# Fitting an antibody to the helix and strand of an acylphosphatase

A surface that mixes greasy side chains with charged ones poses a chemical problem: a binder must cover the first kind without stranding the second away from water. Such a site lies where a helix runs beside a strand in an acylphosphatase from an unclassified Bacteriovorax, and the binder here is an antibody Fv. All structures and outcomes below come from a computational model and remain untested predictions.

Target sequence: MKVSFYVYGRVQAVMFRKTFCYGAIARKLEAGATNDRQNRERVLCSVCGDSDNIQQFLEELQTLDTLNSWGAKVLNIEVLEEFHDLEKHEITTTNVDHKPRTQDIEFFL

Starting antibody: VH: EVQLVQSGAEVKKPGSSVKVSCKASGGTFRRANISWVRQAPGQGLEWMGGYFVLLEFSNYAQKFQGRVTITADESTSTAYMELSSLRSEDTAVYYCARNDNNNGRVVRFFNPNFAYWGQGTLVTVSS VL: DIQMTQSPSSLSASVGDRVTITCRASQSIGGDLNWYQQKPGKAPKLLIYDTSNLQSGVPSRFSGSGSGTDFTLTISSLQPEDFATYYCQQNYKSKATFGQGTKLEIK

Predicted structure:
């Protein structure tokens, strides 16, 4: 399965994209995330993998009180009809470890 | 205009299963979140679960997990609810209901509201 | 699951009265609360969605308010056709829960 969606909430400038990609890796999913420059309350996301794992991941993404110790939080998910290719995202499960990790952050996703 | 037409009333014995259908017309079926809500005689409304047609995702209320299966057939625009291991407490009117996907947003499946309702299907479980 | 508690469970009022029904969630649901009217033998009818938005075709005497955990349905001037049972329903995140209902009877 492959699906793209917006997440809405406290999702920019709080390490959401890294948190999202690490959560996807932990669930054996390929993923990518890109900040929406025109709307600071949403991030464009894509995920590929097993459909049951994707469903569980999206439900956890929307239900956790906070996704990391910096307060990343998803309030709503809006599924798109068009898939946005993984390689076009700013942060992906392939490149998430290429950038320096900020110390003193915990990932809860 | 979205319309939901359900299959007819059923009388079932304890321990059997029932499968209720809900045929949709109007709107875009593949973008629907179809839910099933039941109401026992003289009682309130009880959400059983939902099915998001586009991604084929289902979720169920904890009370019904393991006994209920909600599916859809996109080629016929029909949703189904199957409840197994029936008991007398399952005697109720069963409604299908659908969210309203207005304002041009691409499908939103985690926030079900119930803008459209079927007419209801009475299921009676008796020996 | 999120528990929804309605108050009162039943209410008697006269035509022309202002009626208020409340609904409380066991945790914050933001504004993700809907109100339904159900008459005997009929399917429920959506009145208010997302706390305060009036559904098309619903009379303007119905209004909704609240946020977080506490929500209110108001009928500003009760009409004879408003005899019904009213339900709140949360649609926060992926699962739905109904309140137990409020039966409104006309004196």

Numbering is sequential along each chain, rather than by an antibody scheme. Antibody residues are labelled heavy-chain or light-chain, and other numbered residues belong to the target.

At the start, heavy-chain L55 and F57, in CDR-H2, cover the target's M1, V3, I54, Q55 and V79. Heavy-chain F109 and F110, in CDR-H3, lie against L58, E59, Q62 and V79, while heavy-chain R31 and R105 form salt bridges with E81 and E78, respectively. Each variant is built on and compared with the current lead, initially this design.

## The heavy chain over the helix

Heavy-chain L55K/F110W is predicted to destabilize the complex severely. The leucine had rested on the target's V3 and V79, and the phenylalanine on L58, E59 and Q62; the variant has no reliable docked arrangement. A charge against two valines is probably costly, although the bulkier tryptophan could also contribute.

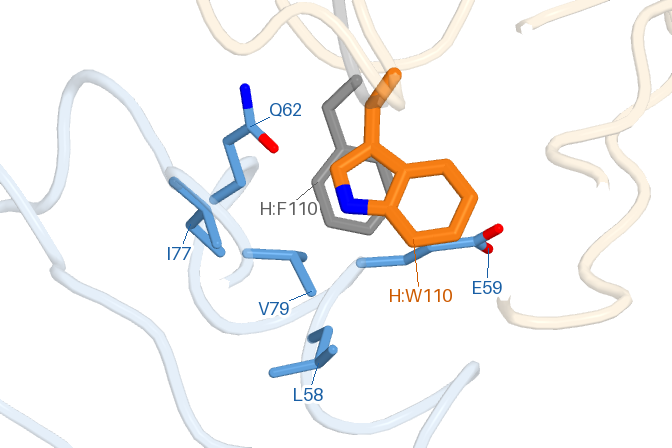
Heavy-chain F110W overlaid on the earlier pose near target L58, E59 and Q62, with the old side chain gray, the new one orange and target residues blue, as in all close-ups. Here and below, any dashes link polar atoms that lie close in one sampled model; the text counts only contacts that most of the models share.

A large destabilization is predicted for heavy-chain F57Y/S58L. The original ring sits against the target's M1, I54 and Q55, and the serine makes a backbone hydrogen bond with Q55. No dependable pose emerges, so crowding by the added hydroxyl or the leucine is only a guess.

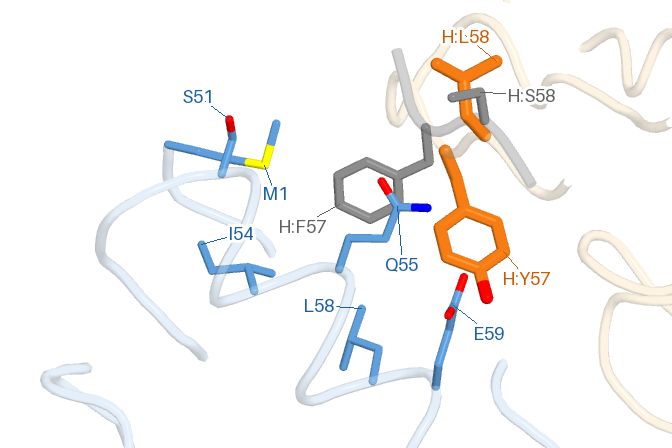
Heavy-chain F57Y/S58L overlaid on the earlier pose beside target M1, I54 and Q55.

## CDR-L1 and the heavy-chain loops

Light-chain G30Y is predicted to stabilize the complex and becomes the current lead. Glycine made no lasting contact, whereas tyrosine lies against the target's K73 and L75, plausibly because a ring suits both leucine and the hydrocarbon stem of lysine. Elsewhere, heavy-chain F109 gains a backbone hydrogen bond with I77, and heavy-chain F110 loses its helix contacts.

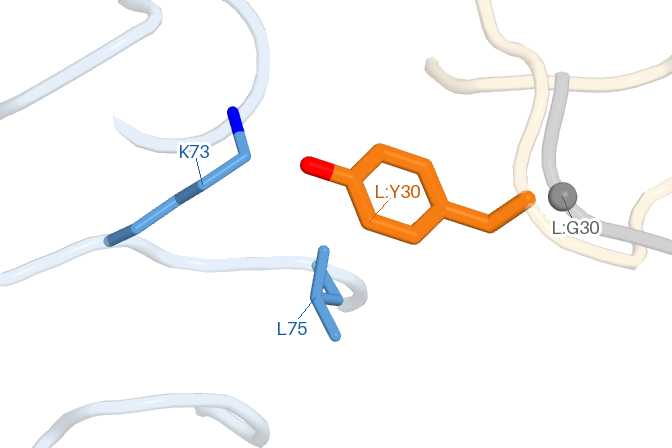
Light-chain G30Y beside target K73 and L75.

With heavy-chain R30L/L55H/V106I, the complex is predicted to be far less stable. The arginine only grazed the target's E81, but the leucine covered V3 and V79, and the valine met E78 and L80. The model cannot place this variant reliably. A polar replacement for heavy-chain L55 is again a suspect, though not an isolated one.

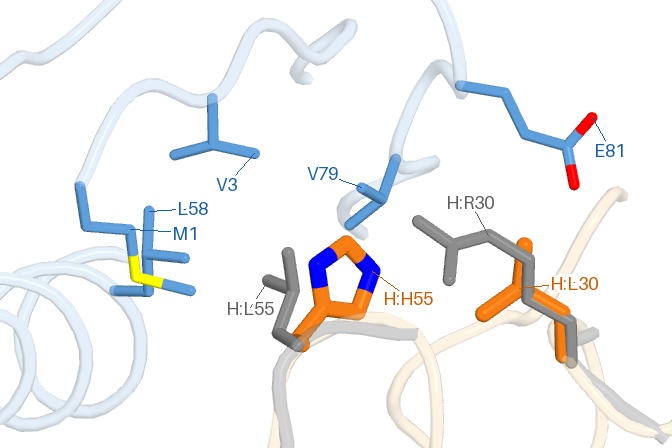
Heavy-chain L55H and R30L overlaid on the earlier pose near target V3, V79 and E81.

Light-chain Y30H is predicted to leave stability essentially unchanged, so tyrosine stays. Histidine gives up the packing on the target's K73 and L75 and hydrogen-bonds to D65 instead. This position apparently offers alternative contacts of similar value.

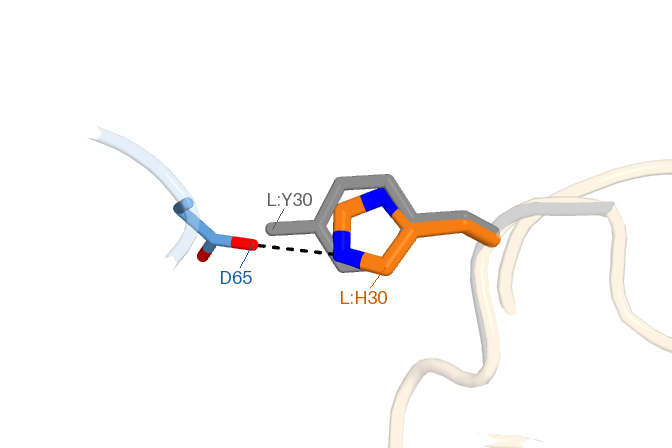
Light-chain Y30H near target D65, with the old binder overlaid on the new pose.

On its own, heavy-chain F57M is predicted to destabilize the complex greatly. Phenylalanine had covered the target's M1, I54 and Q55, and with methionine no convincing pose remains. Both are hydrophobic, which suggests that the broad, rigid shape of the ring matters too.

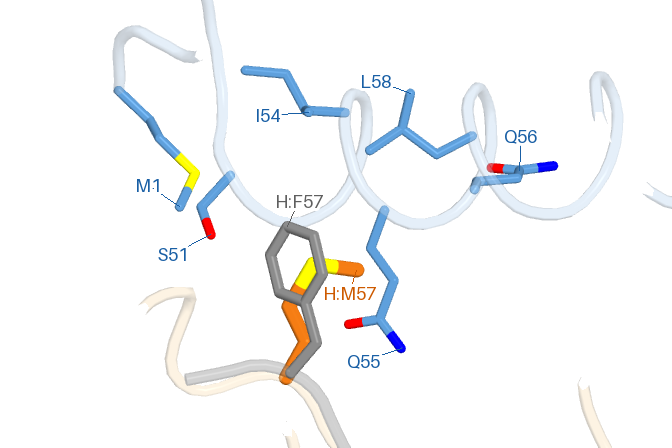
Heavy-chain F57M overlaid on the earlier pose among target M1, I54 and Q55.

The prediction for heavy-chain S58P/F109Y is a steep loss of stability, with no trustworthy pose. The serine's backbone had bonded to the target's Q55, while the phenylalanine touched L58, E59, I77 and V79. Proline restricts the backbone and lacks an amide hydrogen, and tyrosine adds a polar tip; this variant cannot separate their effects.

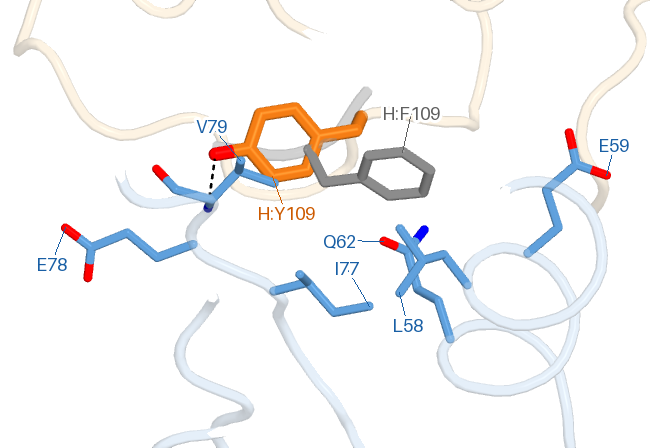
Heavy-chain F109Y near target L58, I77 and V79.

Heavy-chain R30A/S58K is predicted to destabilize the complex sharply. Alanine drops a marginal contact with the target's E81, and lysine keeps the backbone bond to Q55. However, the pose shifts: heavy-chain F110 regains the helix, while heavy-chain V107 loses its backbone bond with V79 and heavy-chain V106 leaves E78. These distant losses may matter more than the local changes.

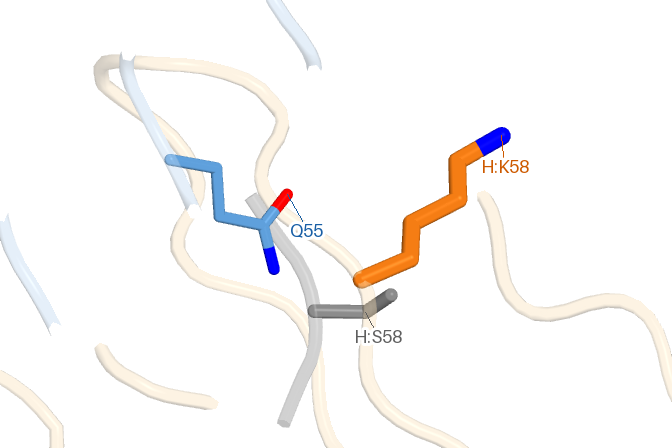
Heavy-chain S58K beside target Q55.

## The light-chain rim and the target's strand

Heavy-chain E56G with light-chain D32F/K93G is predicted to stabilize the complex, and all three swaps are carried forward. The new phenylalanine reaches the target's L75 and N76, where aspartate made no steady contact. Removing the lysine sacrifices a hydrogen bond to the T63 backbone, and the heavy-chain position stays out of contact.

The added packing is a plausible cause, but heavy-chain R31 and R108 also gain hydrogen bonds to the V79 and Q62 backbones, respectively. Heavy-chain V107 loses its bond with V79 here too, so that loss alone need not be decisive.

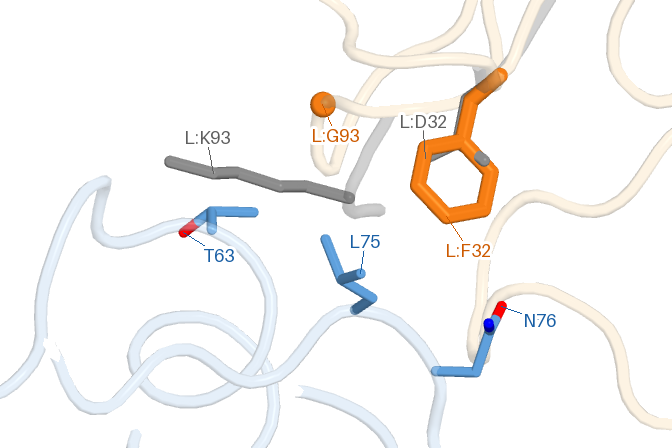
Light-chain K93G and D32F near target T63, L75 and N76, with the old binder overlaid on the new pose.

Combining heavy-chain F109Y with light-chain S94G is predicted to stabilize the complex, giving a new current lead. Tyrosine keeps the packing on the target's L58, I77 and V79, and its backbone bonds with I77 instead of Q62. Glycine gives up a faint touch on T63.

The pose shifts, undoing the recent hydrogen bonds of heavy-chain R31 and R108 but pairing the heavy-chain R105 backbone with E81. Neither swap can claim the gain alone. Still, tyrosine fits here, which casts suspicion on the proline in heavy-chain S58P/F109Y.

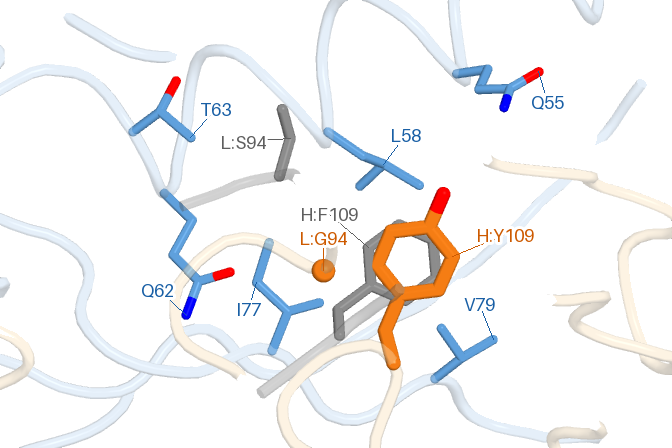
Heavy-chain F109Y and light-chain S94G with target L58, T63, I77 and V79.

Heavy-chain V106D/Y109E is predicted to destabilize the complex. Valine had packed against the target's Y6, E78 and L80, and tyrosine against L58, I77 and V79. Both acids merely brush the strand, and the backbone bonds to I77, V79 and E81 disappear, although heavy-chain R105 gains a salt bridge with E78. Carboxylates probably make poor covers for a hydrophobic strand already bearing glutamates.

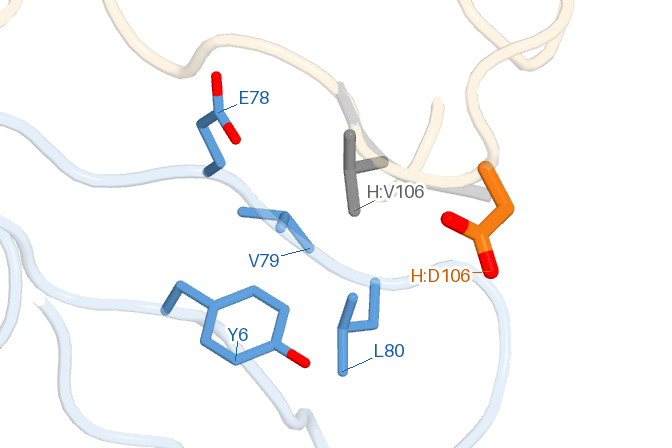
Heavy-chain V106D near target Y6, E78, V79 and L80.

The single swap heavy-chain L54N is predicted to bring a large drop in stability. Leucine lay against the target's V79 and E81, whereas asparagine hardly reaches V79. The heavy-chain R105 backbone bond with E81 also goes. Nonpolar cover here may help seat the neighbouring loop.

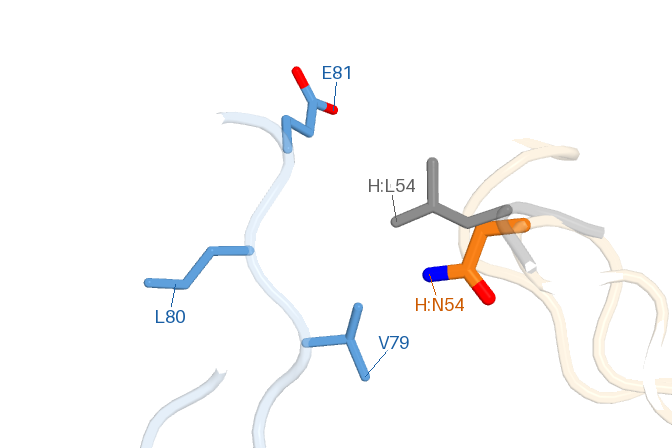
Heavy-chain L54N beside target V79, L80 and E81.

Heavy-chain S58Q with light-chain Y92M is predicted to destabilize the complex substantially. Glutamine preserves the backbone bond to the target's Q55, while methionine trades the tyrosine's hydrogen bond with K73 for packing on T63. Heavy-chain R105 again loses its pairing with E81. Either the lost polar bonds or the longer side chain replacing serine could be responsible.

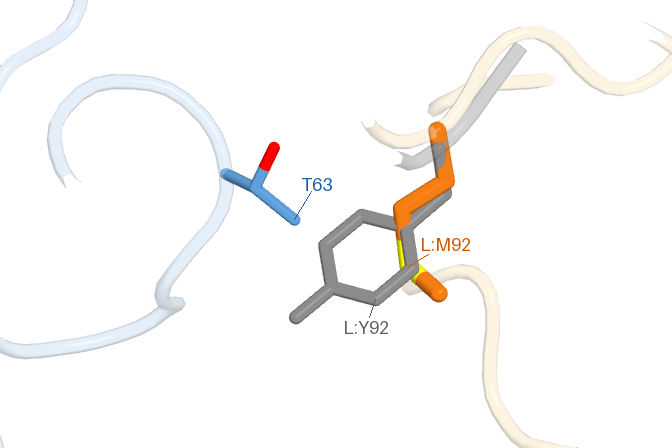
Light-chain Y92M near target T63, with the old binder overlaid on the new pose.

## CDR-H3 between helix and strand

For heavy-chain R30S/F110Y, the prediction is a less stable complex. Serine grazes the target's E81 just as arginine did. Phenylalanine, which in the current lead touches L58, E59, Q62 and I77, gives way to a tyrosine touching only Q62. That shrunken contact is the likelier cause, perhaps because the hydroxyl resists burial.

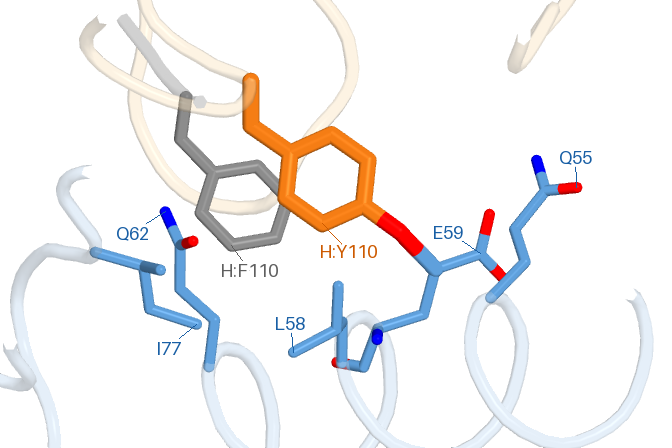
Heavy-chain F110Y near target L58, E59, Q62 and I77.

Heavy-chain R105G/V107K is predicted to destabilize the complex drastically. The original residues paired their backbones with the target's E81 and V79, respectively, and the variant finds no credible pose. Side chains can influence such pairing: valine favors an extended backbone, lysine less so, and glycine adds flexibility.

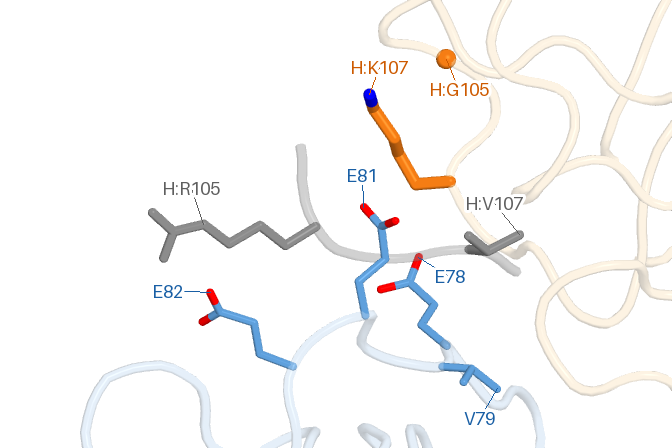
Heavy-chain V107K and R105G overlaid on the earlier pose along target E78, V79 and E81.

Heavy-chain G104P/R105G is predicted to stabilize the complex and takes over as the current lead. Proline makes no steady contact where the old glycine brushed the target's E81. The new glycine retains the backbone pairing with E81 and adds further hydrogen bonding to it, while heavy-chain N111 gains a bond to the L75 backbone. Proline may stiffen the loop while glycine lets it turn. The arginine is dispensable in this setting, pointing toward heavy-chain V107K as the preceding variant's problem, unless proline is compensating.

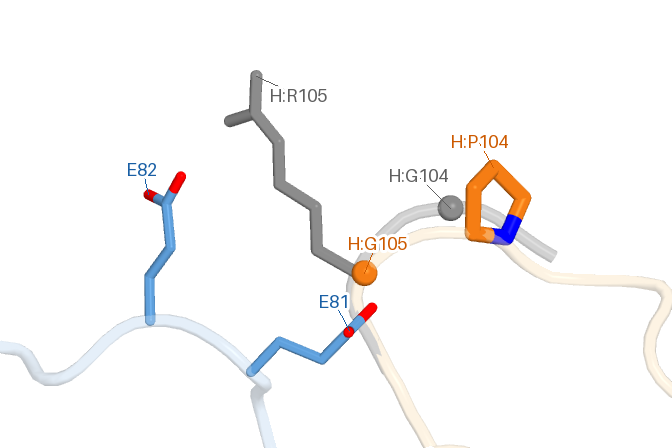
Heavy-chain R105G and G104P near target E81 and E82.

With heavy-chain G105L/F110Y, the model predicts destabilization. Leucine loses the glycine's hydrogen bonds to the target's E81 and only skims the strand. Tyrosine bonds to Q55 but abandons the packing on L58, E59, Q62 and I77, and heavy-chain N111 loses its bonds to Q62 and L75. Either swap could be costly, though tyrosine has now packed poorly here in two variants.

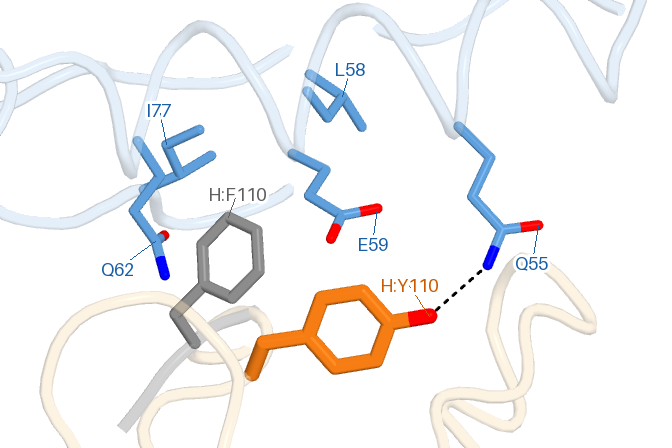
Heavy-chain F110Y near target Q55, L58, Q62 and I77.

## The interface as a whole

The best design carries heavy-chain E56G/G104P/R105G/F109Y and light-chain G30Y/D32F/K93G/S94G. It is predicted to form a far more stable complex than the starting antibody, and its interface is modelled with confidence.

Final antibody: VH: EVQLVQSGAEVKKPGSSVKVSCKASGGTFRRANISWVRQAPGQGLEWMGGYFVLLGFSNYAQKFQGRVTITADESTSTAYMELSSLRSEDTAVYYCARNDNNNPGVVRYFNPNFAYWGQGTLVTVSS VL: DIQMTQSPSSLSASVGDRVTITCRASQSIYGFLNWYQQKPGKAPKLLIYDTSNLQSGVPSRFSGSGSGTDFTLTISSLQPEDFATYYCQQNYGGKATFGQGTKLEIK

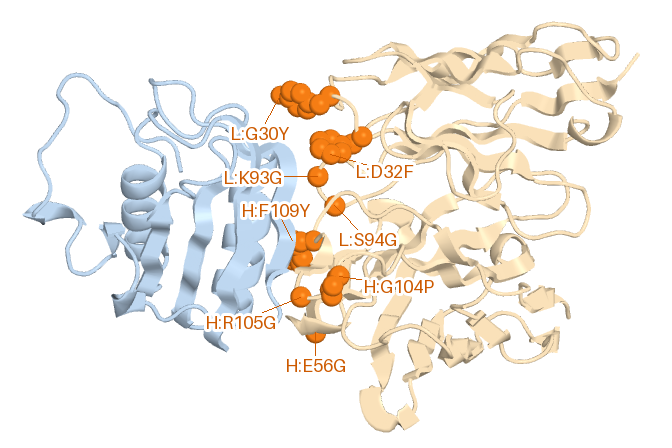
The final complex, with the target pale blue, the binder pale orange and side chains that differ from the start shown as orange spheres.

The predictions favor nonpolar cover for the target's M1, V3, I54, L58, I77 and V79. Single swaps give the clearest support to leucine at heavy-chain 54 and phenylalanine at heavy-chain 57. Combined swaps suggest keeping heavy-chain L55, V106 and F110, with an aromatic ring at heavy-chain 109.

They also favor a CDR-H3 that pairs with the target's backbone at I77, V79 and E81, through heavy-chain Y109, V107 and G105. Around this core, heavy-chain R31 forms a salt bridge with E81, light-chain Y92 hydrogen-bonds to K73, and light-chain Y30 and F32 cover L75. Histidine does about as well as tyrosine at light-chain 30.

The predictions discourage charged or polar replacements over the hydrophobic patch, acids facing the strand, and tyrosine at heavy-chain 110. Serine remains the safest choice at heavy-chain 58, since every variant replacing it is predicted to be much less stable, although each also carries another swap.